Designing a minibinder against an AhpD family protein

A tryptophan on one of the target's helices, with a lysine and an arginine close by, was the most distinctive residue of this site. The rest came largely from the target's N-terminal helix, which carried another tryptophan. The target was an alkylhydroperoxidase AhpD family core domain-containing protein from Burkholderiales, and the binder was a helical minibinder of 93 residues. All structures and outcomes described here were computed predictions, unverified by experiment.

Target sequence: MLDWIARRQMAAFEKKYGYDMGYARDLLRFSKPAFWKFARLMPLGQHREGVPKAAWHAAKIVGARSEDCGPCVQLVVDMAREDGVPDAVVRAVLRDDVAALDADTALACRYARAVVARDAQALVLRDEVVQRFGPPALASLALALTASRMFPMVKAALGHGHACLRVKVGNEVVAPVPMQNAAHARPA

Starting binder: SAAEYQEEFEMKRFLMQVLINGYREALDEYDDAVAAGKNPGDFLVTKAEIQQGLKDAKDALKNSRGMTLAQLKAALARAAKTVMDQTLRLHAN

Backbone model:
Amino acid sequence: MLDWIARRQMAAFEKKYGYDMGYARDLLRFSKPAFWKFARLMPLGQHREGVPKAAWHAAKIVGARSEDCGPCVQLVVDMAREDGVPDAVVRAVLRDDVAALDADTALACRYARAVVARDAQALVLRDEVVQRFGPPALASLALALTASRMFPMVKAALGHGHACLRVKVGNEVVAPVPMQNAAHARPA
Amino acid sequence: SAAEYQEEFEMKRFLMQVLINGYREALDEYDDAVAAGKNPGDFLVTKAEIQQGLKDAKDALKNSRGMTLAQLKAALARAAKTVMDQTLRLHAN
């Protein structure tokens, strides 16, 4: 009964975003309790408090890109566009073109990249986030970044990983700038 | 244990929200089909029935803090059966 509802909602999500949910169907087949615990984490990626919309979505895009999951990046890009983030902003985030971003979105990108890279600058950028937006915004960016990484990580662990080569933003296809994190920094 | 009871209780409350979203999706599907030209009289379920199911599930969630786990599980089972039956009737044909 609940399995039927879950499968229907996954199919609807696939139809809406063109995003394959095969990894989640595998998880449901492997363990119903594990699937529902995983599903219960969805609200972590939905909390935006005190941070501008474009900045919040920028952190999600950075997080998904850092896990090198092309379909995951496409999903968060599509969600950002659906939520009204301008295409030029989304493209600039993907290209790491910080100079083309407004100050709020640029800060969120720099913060997210520094956290992913475990760069010492993350401490300074965390303080800048709090100074500019306040503590609830920092919490929102931290959860947006983390949630956007966690789902690709589970997907890859279940054998459904894909490299991120090209992302469609409106009528333009963008090759995202390669992104270094400890897990993905050392190609062959 | 008390921690295990509370965790199961909160999981069931989460599952009630999943079913509430299922009703909302059914209403969206209903409205989309009508907008595409399907006659409301041709569905094996009415929009009002789906709306009532949604309201009942929302009320159960709102009142869930006053329920025992057994009462919450029963409410969840009823909502799950109702939204499944209504969705099947919506797509019959």

On helix 1 of the starting binder, Glu7, Met11, Phe14, Leu15 and Val18 met the target's stretch from Trp36 to Arg40, while binder Leu19 and Glu29 reached its N-terminal helix. Binder helix 3 lay against target Met1, Trp4 and Arg8. Each mutant was made from, and compared with, the best design so far, called the template.

The model said that M11F/V83L/M84I strengthened the interface with the target. Binder Leu83 and Ile84 both rested against target Ile5, which the old valine had only grazed and the old methionine had missed. Binder Phe11 kept target Trp36 and Arg40 but gave up Lys37, and binder Leu19 lost target Leu2. Better burial of Ile5 was a plausible source of the gain, though no mutation could be credited alone. This mutant became the template.

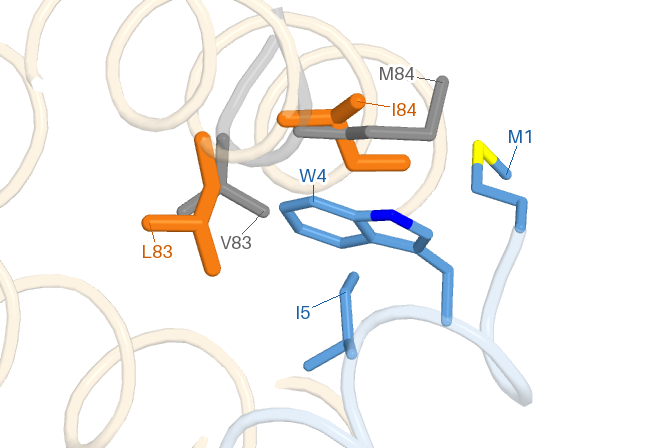
M84I and V83L beside target Met1, Trp4 and Ile5, with old side chains in gray, new ones in orange and target residues in blue. Only one of the repeated predictions is pictured each time, with dashes for its possible hydrogen bonds; the discussion ignores those that don't recur across predictions.

With T87I, the binder was predicted to grip the target about the same. Isoleucine lay against target Trp4 and Arg8 just as threonine had. Both residues branch at the beta carbon, so shape may have mattered more than the hydroxyl at this helix 3 position. The template kept Thr87.

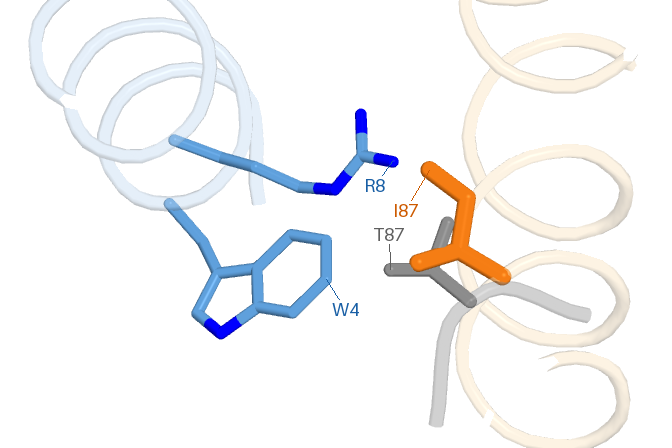
T87I beside target Trp4 and Arg8.

In comparison to the template, the binder carrying F11E/I84M/T87L showed a loss of predicted affinity. Binder Glu11 left target Trp36 and only brushed Arg40, forming no salt bridge. Binder Met84 gave up target Ile5, Leu87 kept the threonine's partners, and binder Leu19 regained target Leu2. Putting a carboxylate where a nonpolar ring had covered the tryptophan was a likely cost, although it was not tested separately.

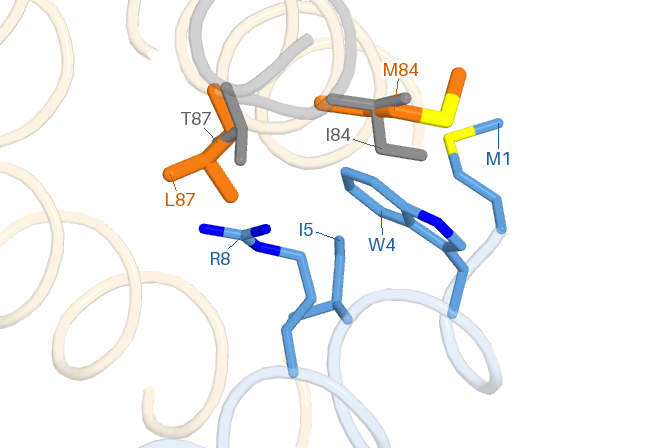
I84M and T87L with target Met1, Trp4, Ile5 and Arg8.

The takeaway for L15F was that modelled binding held steady. Binder Leu15 had touched target Trp36, and the larger phenylalanine reached target Leu2 as well. An added contact did not by itself make a better design, and the leucine stayed.

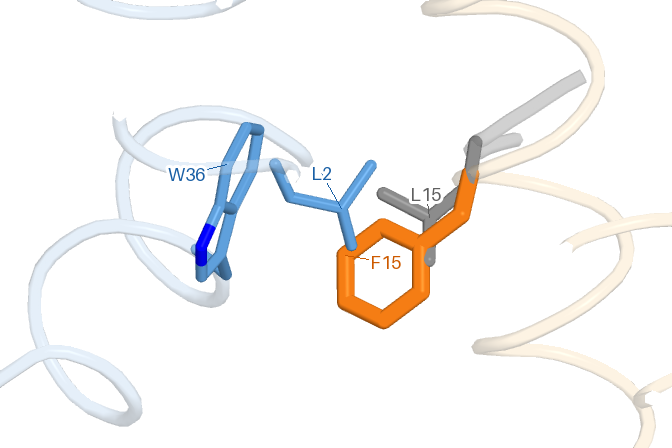
L15F with target Leu2 and Trp36.

F14D/L19I/E25F weakened computed binding to the target. Binder Phe14 had covered target Ala39 and Arg40, whereas aspartate formed a salt bridge with that arginine. Binder Ile19 only skimmed target Leu2 and Ile5, loosening the leucine's contact with Ile5, while binder Phe25 settled on target Ala12. The new charge pair and ring contact apparently did not repay the lost nonpolar packing.

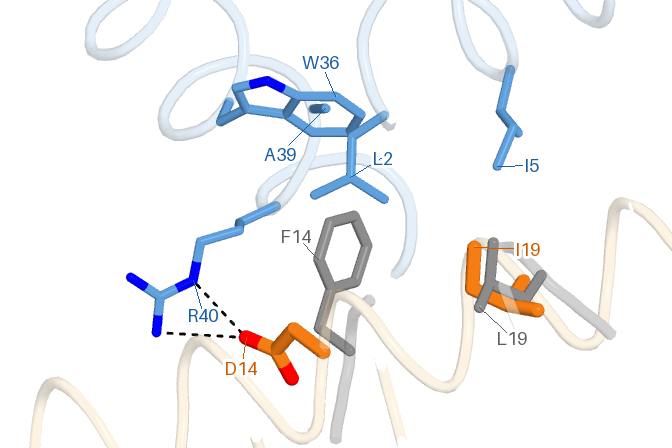
F14D and L19I with target Leu2, Ile5, Trp36, Ala39 and Arg40.

Binding after G22A was predicted to be weaker. Gly22, on binder helix 1, had scarcely met target Gln9, and the added methyl group pressed against it. Alanine usually stabilizes a helix better than glycine, so the loss suggested that the chains approached too closely here to accommodate a side chain comfortably.

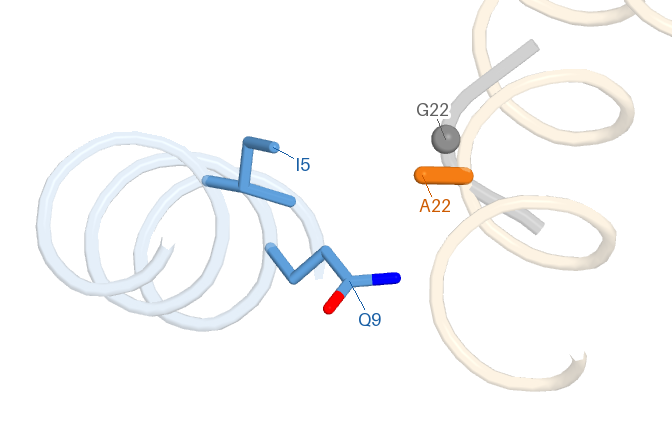
G22A near target Ile5 and Gln9.

According to the model, I84L weakened the interface. Binder Ile84 had spanned target Met1, Trp4 and Ile5, but leucine reached only Trp4. That tryptophan also gained binder Leu83 as a partner while losing binder Thr87 and Leu88. Leucine and isoleucine are isomers, so moving the branch point probably upset the fit along helix 3. The template kept Ile84.

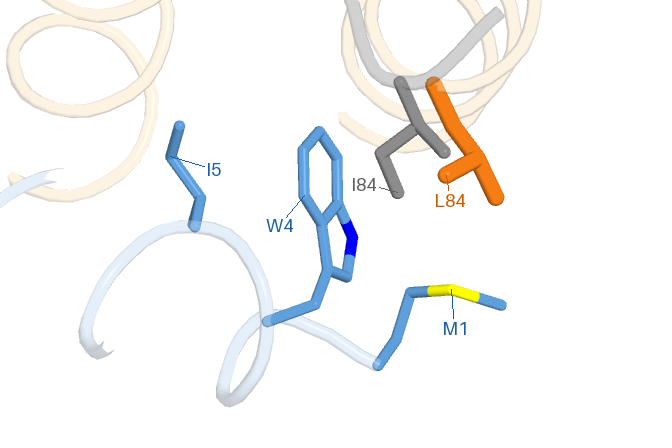
I84L with target Met1, Trp4 and Ile5.

With E7W/V18I/T87Y/L88I, the binder was expected to grip the target far worse. Binder Trp7 leaned on target Arg40 in place of the glutamate's salt bridge. Binder Ile18 kept a backbone hydrogen bond to target Gln9 but left Trp36, and binder Ile88 fell away from target Trp4. Tyr87 retained the threonine's partners. The damage may have accumulated, since contacts with both target tryptophans were lost along with the charge pair.

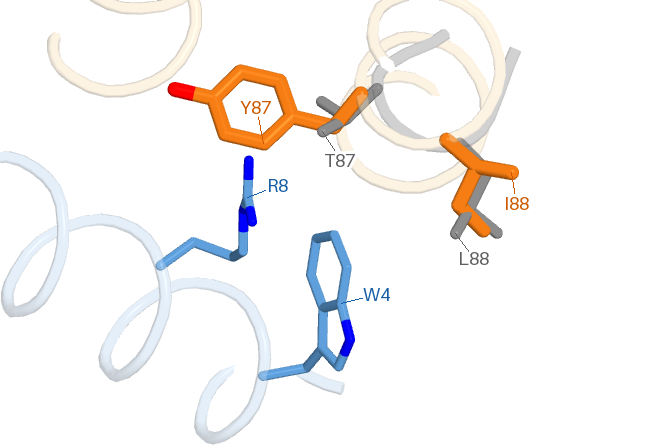
T87Y and L88I beside target Trp4 and Arg8.

Compared with the template, the binder carrying F14Q showed a large loss of predicted affinity. The glutamine still lay along target Arg40 and formed a hydrogen bond to the backbone of target Ala39, but the ring's packing against that alanine was gone, and binder Val18 lost target Trp36. This single mutation suggested that position 14 needed a broad nonpolar face, for which a hydrogen bond was a poor substitute.

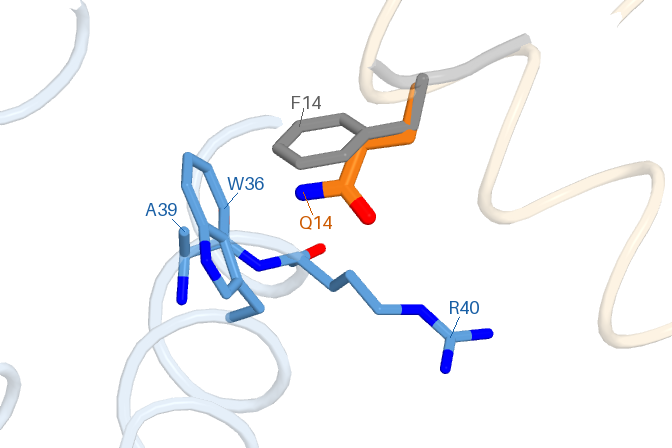
F14Q with target Trp36, Ala39 and Arg40.

For E7F, the takeaway was that computed binding deteriorated. Phenylalanine rested on target Arg40 but could not pair with its charge. The arginine instead bridged to binder Glu8 and sat near the like charge of binder Lys12. Although binder Phe11 gained target Ala39, binder Phe14 lost Ala39 and Arg40, and binder Leu15 lost target Trp36. Glu7, which was retained, may have held the arginine where the neighboring side chains could pack well.

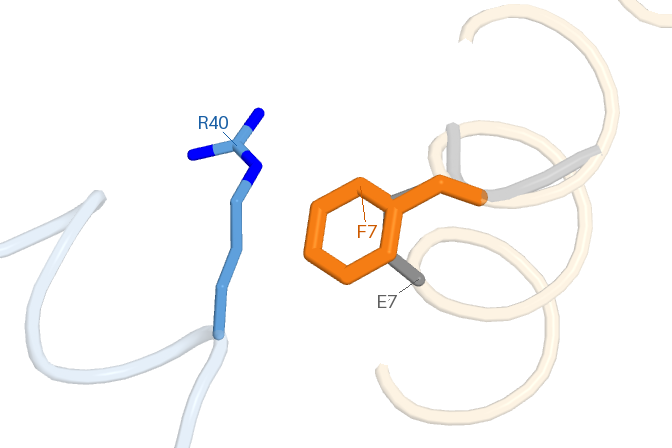
E7F beside target Arg40, with the old binder laid onto the new pose.

E10M/V18A/E25Y was predicted to weaken binding, and the binder shifted on the target. Its Tyr25 reached target Arg8, Ala12 and Lys15, but its Met10 had no stable partner, and its small Ala18 lost target Trp36 while keeping the backbone hydrogen bond. The rearrangement seen with E7F recurred, including the losses at binder Phe14 and Leu15. New contacts at one end of helix 1 seemed to come at the expense of the other.

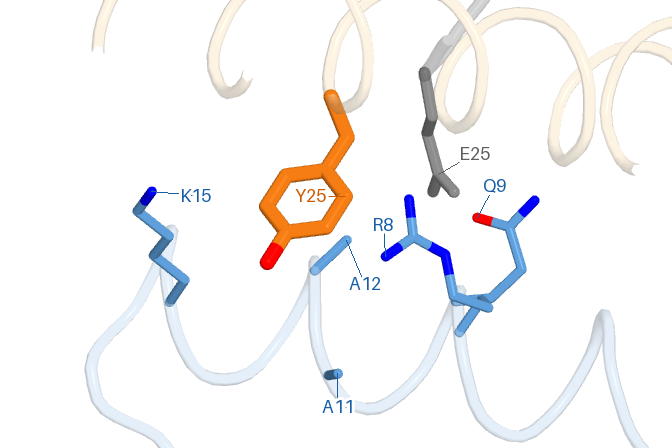
E25Y with target Arg8, Gln9, Ala12 and Lys15.

Modelled binding after F11L/F14V/V18T was far weaker. The original residues had together covered target Trp36, Ala39 and Arg40. The mutant could not be placed reliably on the target, so there were no new contacts to interpret. Shrinking both aromatic side chains and making the valine polar presumably removed too much hydrophobic surface.

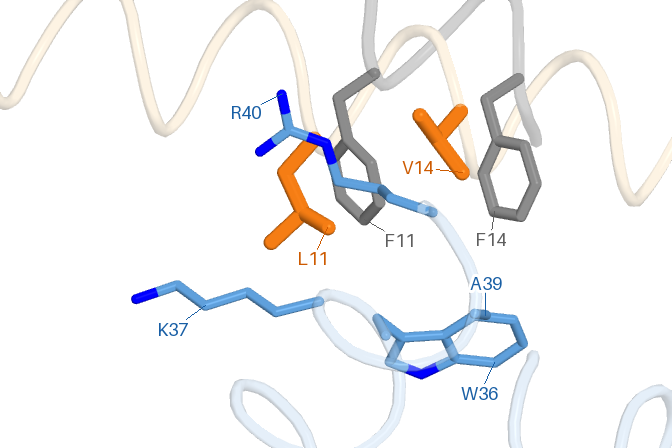
F11L and F14V with target Trp36, Lys37, Ala39 and Arg40.

The model said that E25Q strengthened the interface. Binder Glu25 had only grazed target Gln9 and Ala12, whereas glutamine lay against both and formed a hydrogen bond to the backbone of target Arg8. An amide can donate a hydrogen bond to a backbone carbonyl and a carboxylate cannot, which probably explained a gain from so small a change in shape. This mutant became the template.

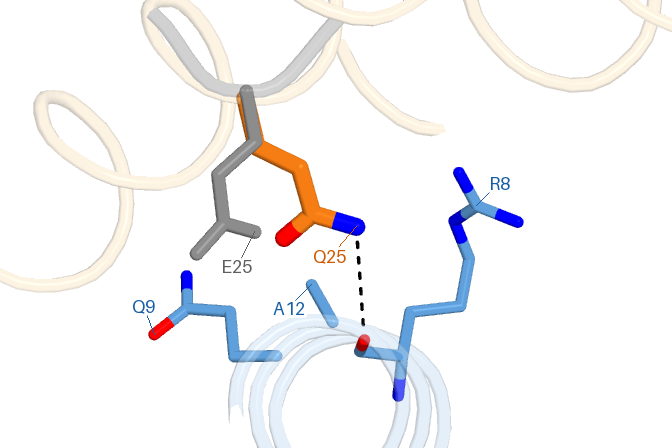
E25Q beside target Arg8, Gln9 and Ala12.

With F11M, the binder's predicted grip was about the same. Methionine kept target Trp36 and Arg40 and added Lys37, while binder Gln25 slipped off target Ala12. A flexible nonpolar chain apparently served as well as a ring at position 11. The template kept Phe11.

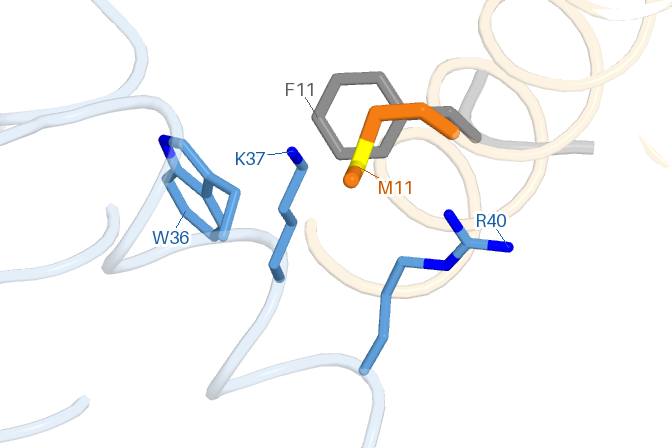
F11M with target Trp36, Lys37 and Arg40.

Relative to the template, the binder carrying E7Y/E10D/N21E/Q25M showed a large loss of computed affinity. Binder Tyr7 exchanged the salt bridge for a hydrogen bond to the backbone of target Arg40, and binder Asp10 and Glu21 made no lasting contact. Binder Met25 touched target Ala12 but lacked the glutamine's hydrogen bond. The pose shifted, again placing Arg40 near binder Glu8 and Lys12. Binder Phe11 and Phe14 both left target Trp36, and Phe14 moved from target Ala39 to Met42. Losing polar anchors at both ends may have let helix 1 slide.

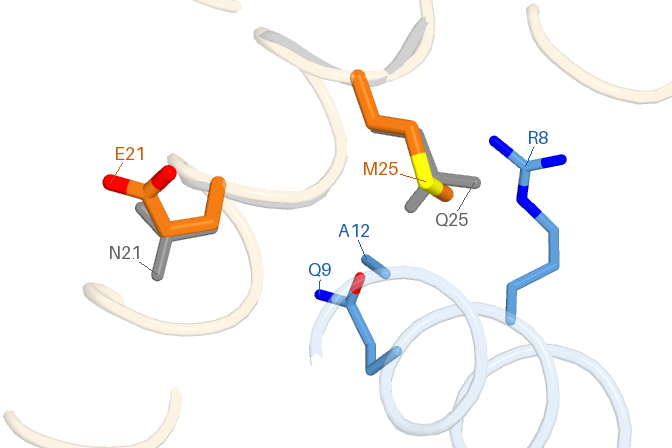
Q25M and N21E with target Arg8, Gln9 and Ala12, with the old binder laid onto the new pose.

The takeaway for E10R/Q25A/K81L was that predicted binding deteriorated sharply. Binder Ala25 lost the glutamine's hold on target Arg8, Gln9 and Ala12. Binder Arg10 found no steady partner where glutamate had brushed target Arg40, while binder Leu81 settled against target Met1. The missing hydrogen bond and added positive charge near an arginine could both have contributed.

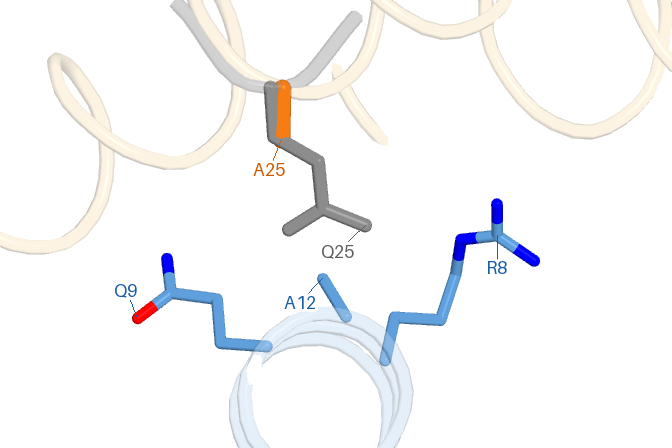
Q25A beside target Arg8, Gln9 and Ala12.

F11M/L15Q/L19V/I84M strengthened modelled binding to the target. Binder Met11 added target Lys37, and binder Gln15 kept the contacts that leucine made in this template, with target Leu2 and Trp36. Binder Val19 only skimmed target Leu2 and Ile5, and binder Met84 lost Ile5. Elsewhere, binder Leu76 and Lys81 closed onto target Leu2 and Met1, respectively, while binder Ala80 left Met1 and binder Gln25 left target Gln9. These mixed changes did not clearly explain the gain. All four mutations were carried into the new template.

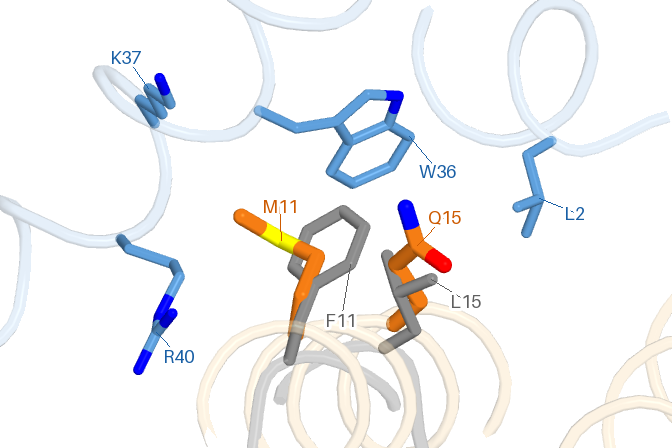
F11M and L15Q with target Leu2, Trp36, Lys37 and Arg40.

Binding after Q15I/G22Y/A80Y/M84Y was expected to be far weaker, and the model found no dependable arrangement of the complex. Binder Gly22 had sat by target Gln9, binder Ala80 by target Met1, Leu2 and Ile5, and binder Met84 against target Met1 and Trp4. Tyrosines in these close quarters probably crowded the target's N-terminal helix, though their effects could not be separated from that of Q15I. The template stayed as it was.

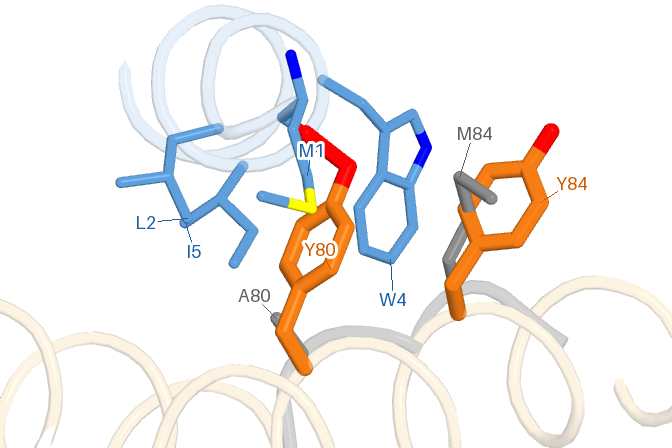
A80Y and M84Y with target Met1, Leu2, Trp4 and Ile5.

The best design overall was the one produced by F11M/L15Q/L19V/I84M, and it was predicted to bind far better than the start. Because positions 11 and 84 had returned to methionine, its net mutations were L15Q/L19V/E25Q/V83L.

Final binder: SAAEYQEEFEMKRFQMQVVINGYRQALDEYDDAVAAGKNPGDFLVTKAEIQQGLKDAKDALKNSRGMTLAQLKAALARAAKTLMDQTLRLHAN

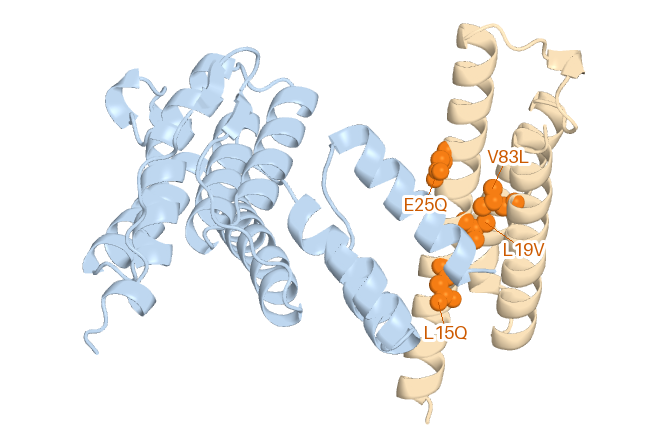
The whole final complex, with the target in pale blue, the binder in pale orange and side chains that differ from the start as orange spheres.

The predictions favored a binder that covered target Trp36, Ala39 and Arg40 with nonpolar side chains from helix 1: phenylalanine at 14, methionine or phenylalanine at 11, and valine at 18, although that valine was only ever changed alongside other residues. Binder position 15 was more permissive, accepting leucine, phenylalanine or glutamine. Around this patch, the model preferred binder Glu7 near target Arg40, Gly22 opposite target Gln9, and Gln25 hydrogen-bonded to the backbone of target Arg8, whose charge paired with binder Glu29.

On helix 3, the favored designs met target Met1, Trp4 and Ile5 with medium-sized side chains: leucine at 83 and 88, methionine or isoleucine at 84, and threonine or isoleucine at 87. The predictions argued against a polar residue at 14, an aromatic one at 7, any added bulk at 22 and leucine at 84. Less directly, from combined mutations, they also disfavored a charge at 11, replacements for the glutamine at 25 and tyrosines along helix 3.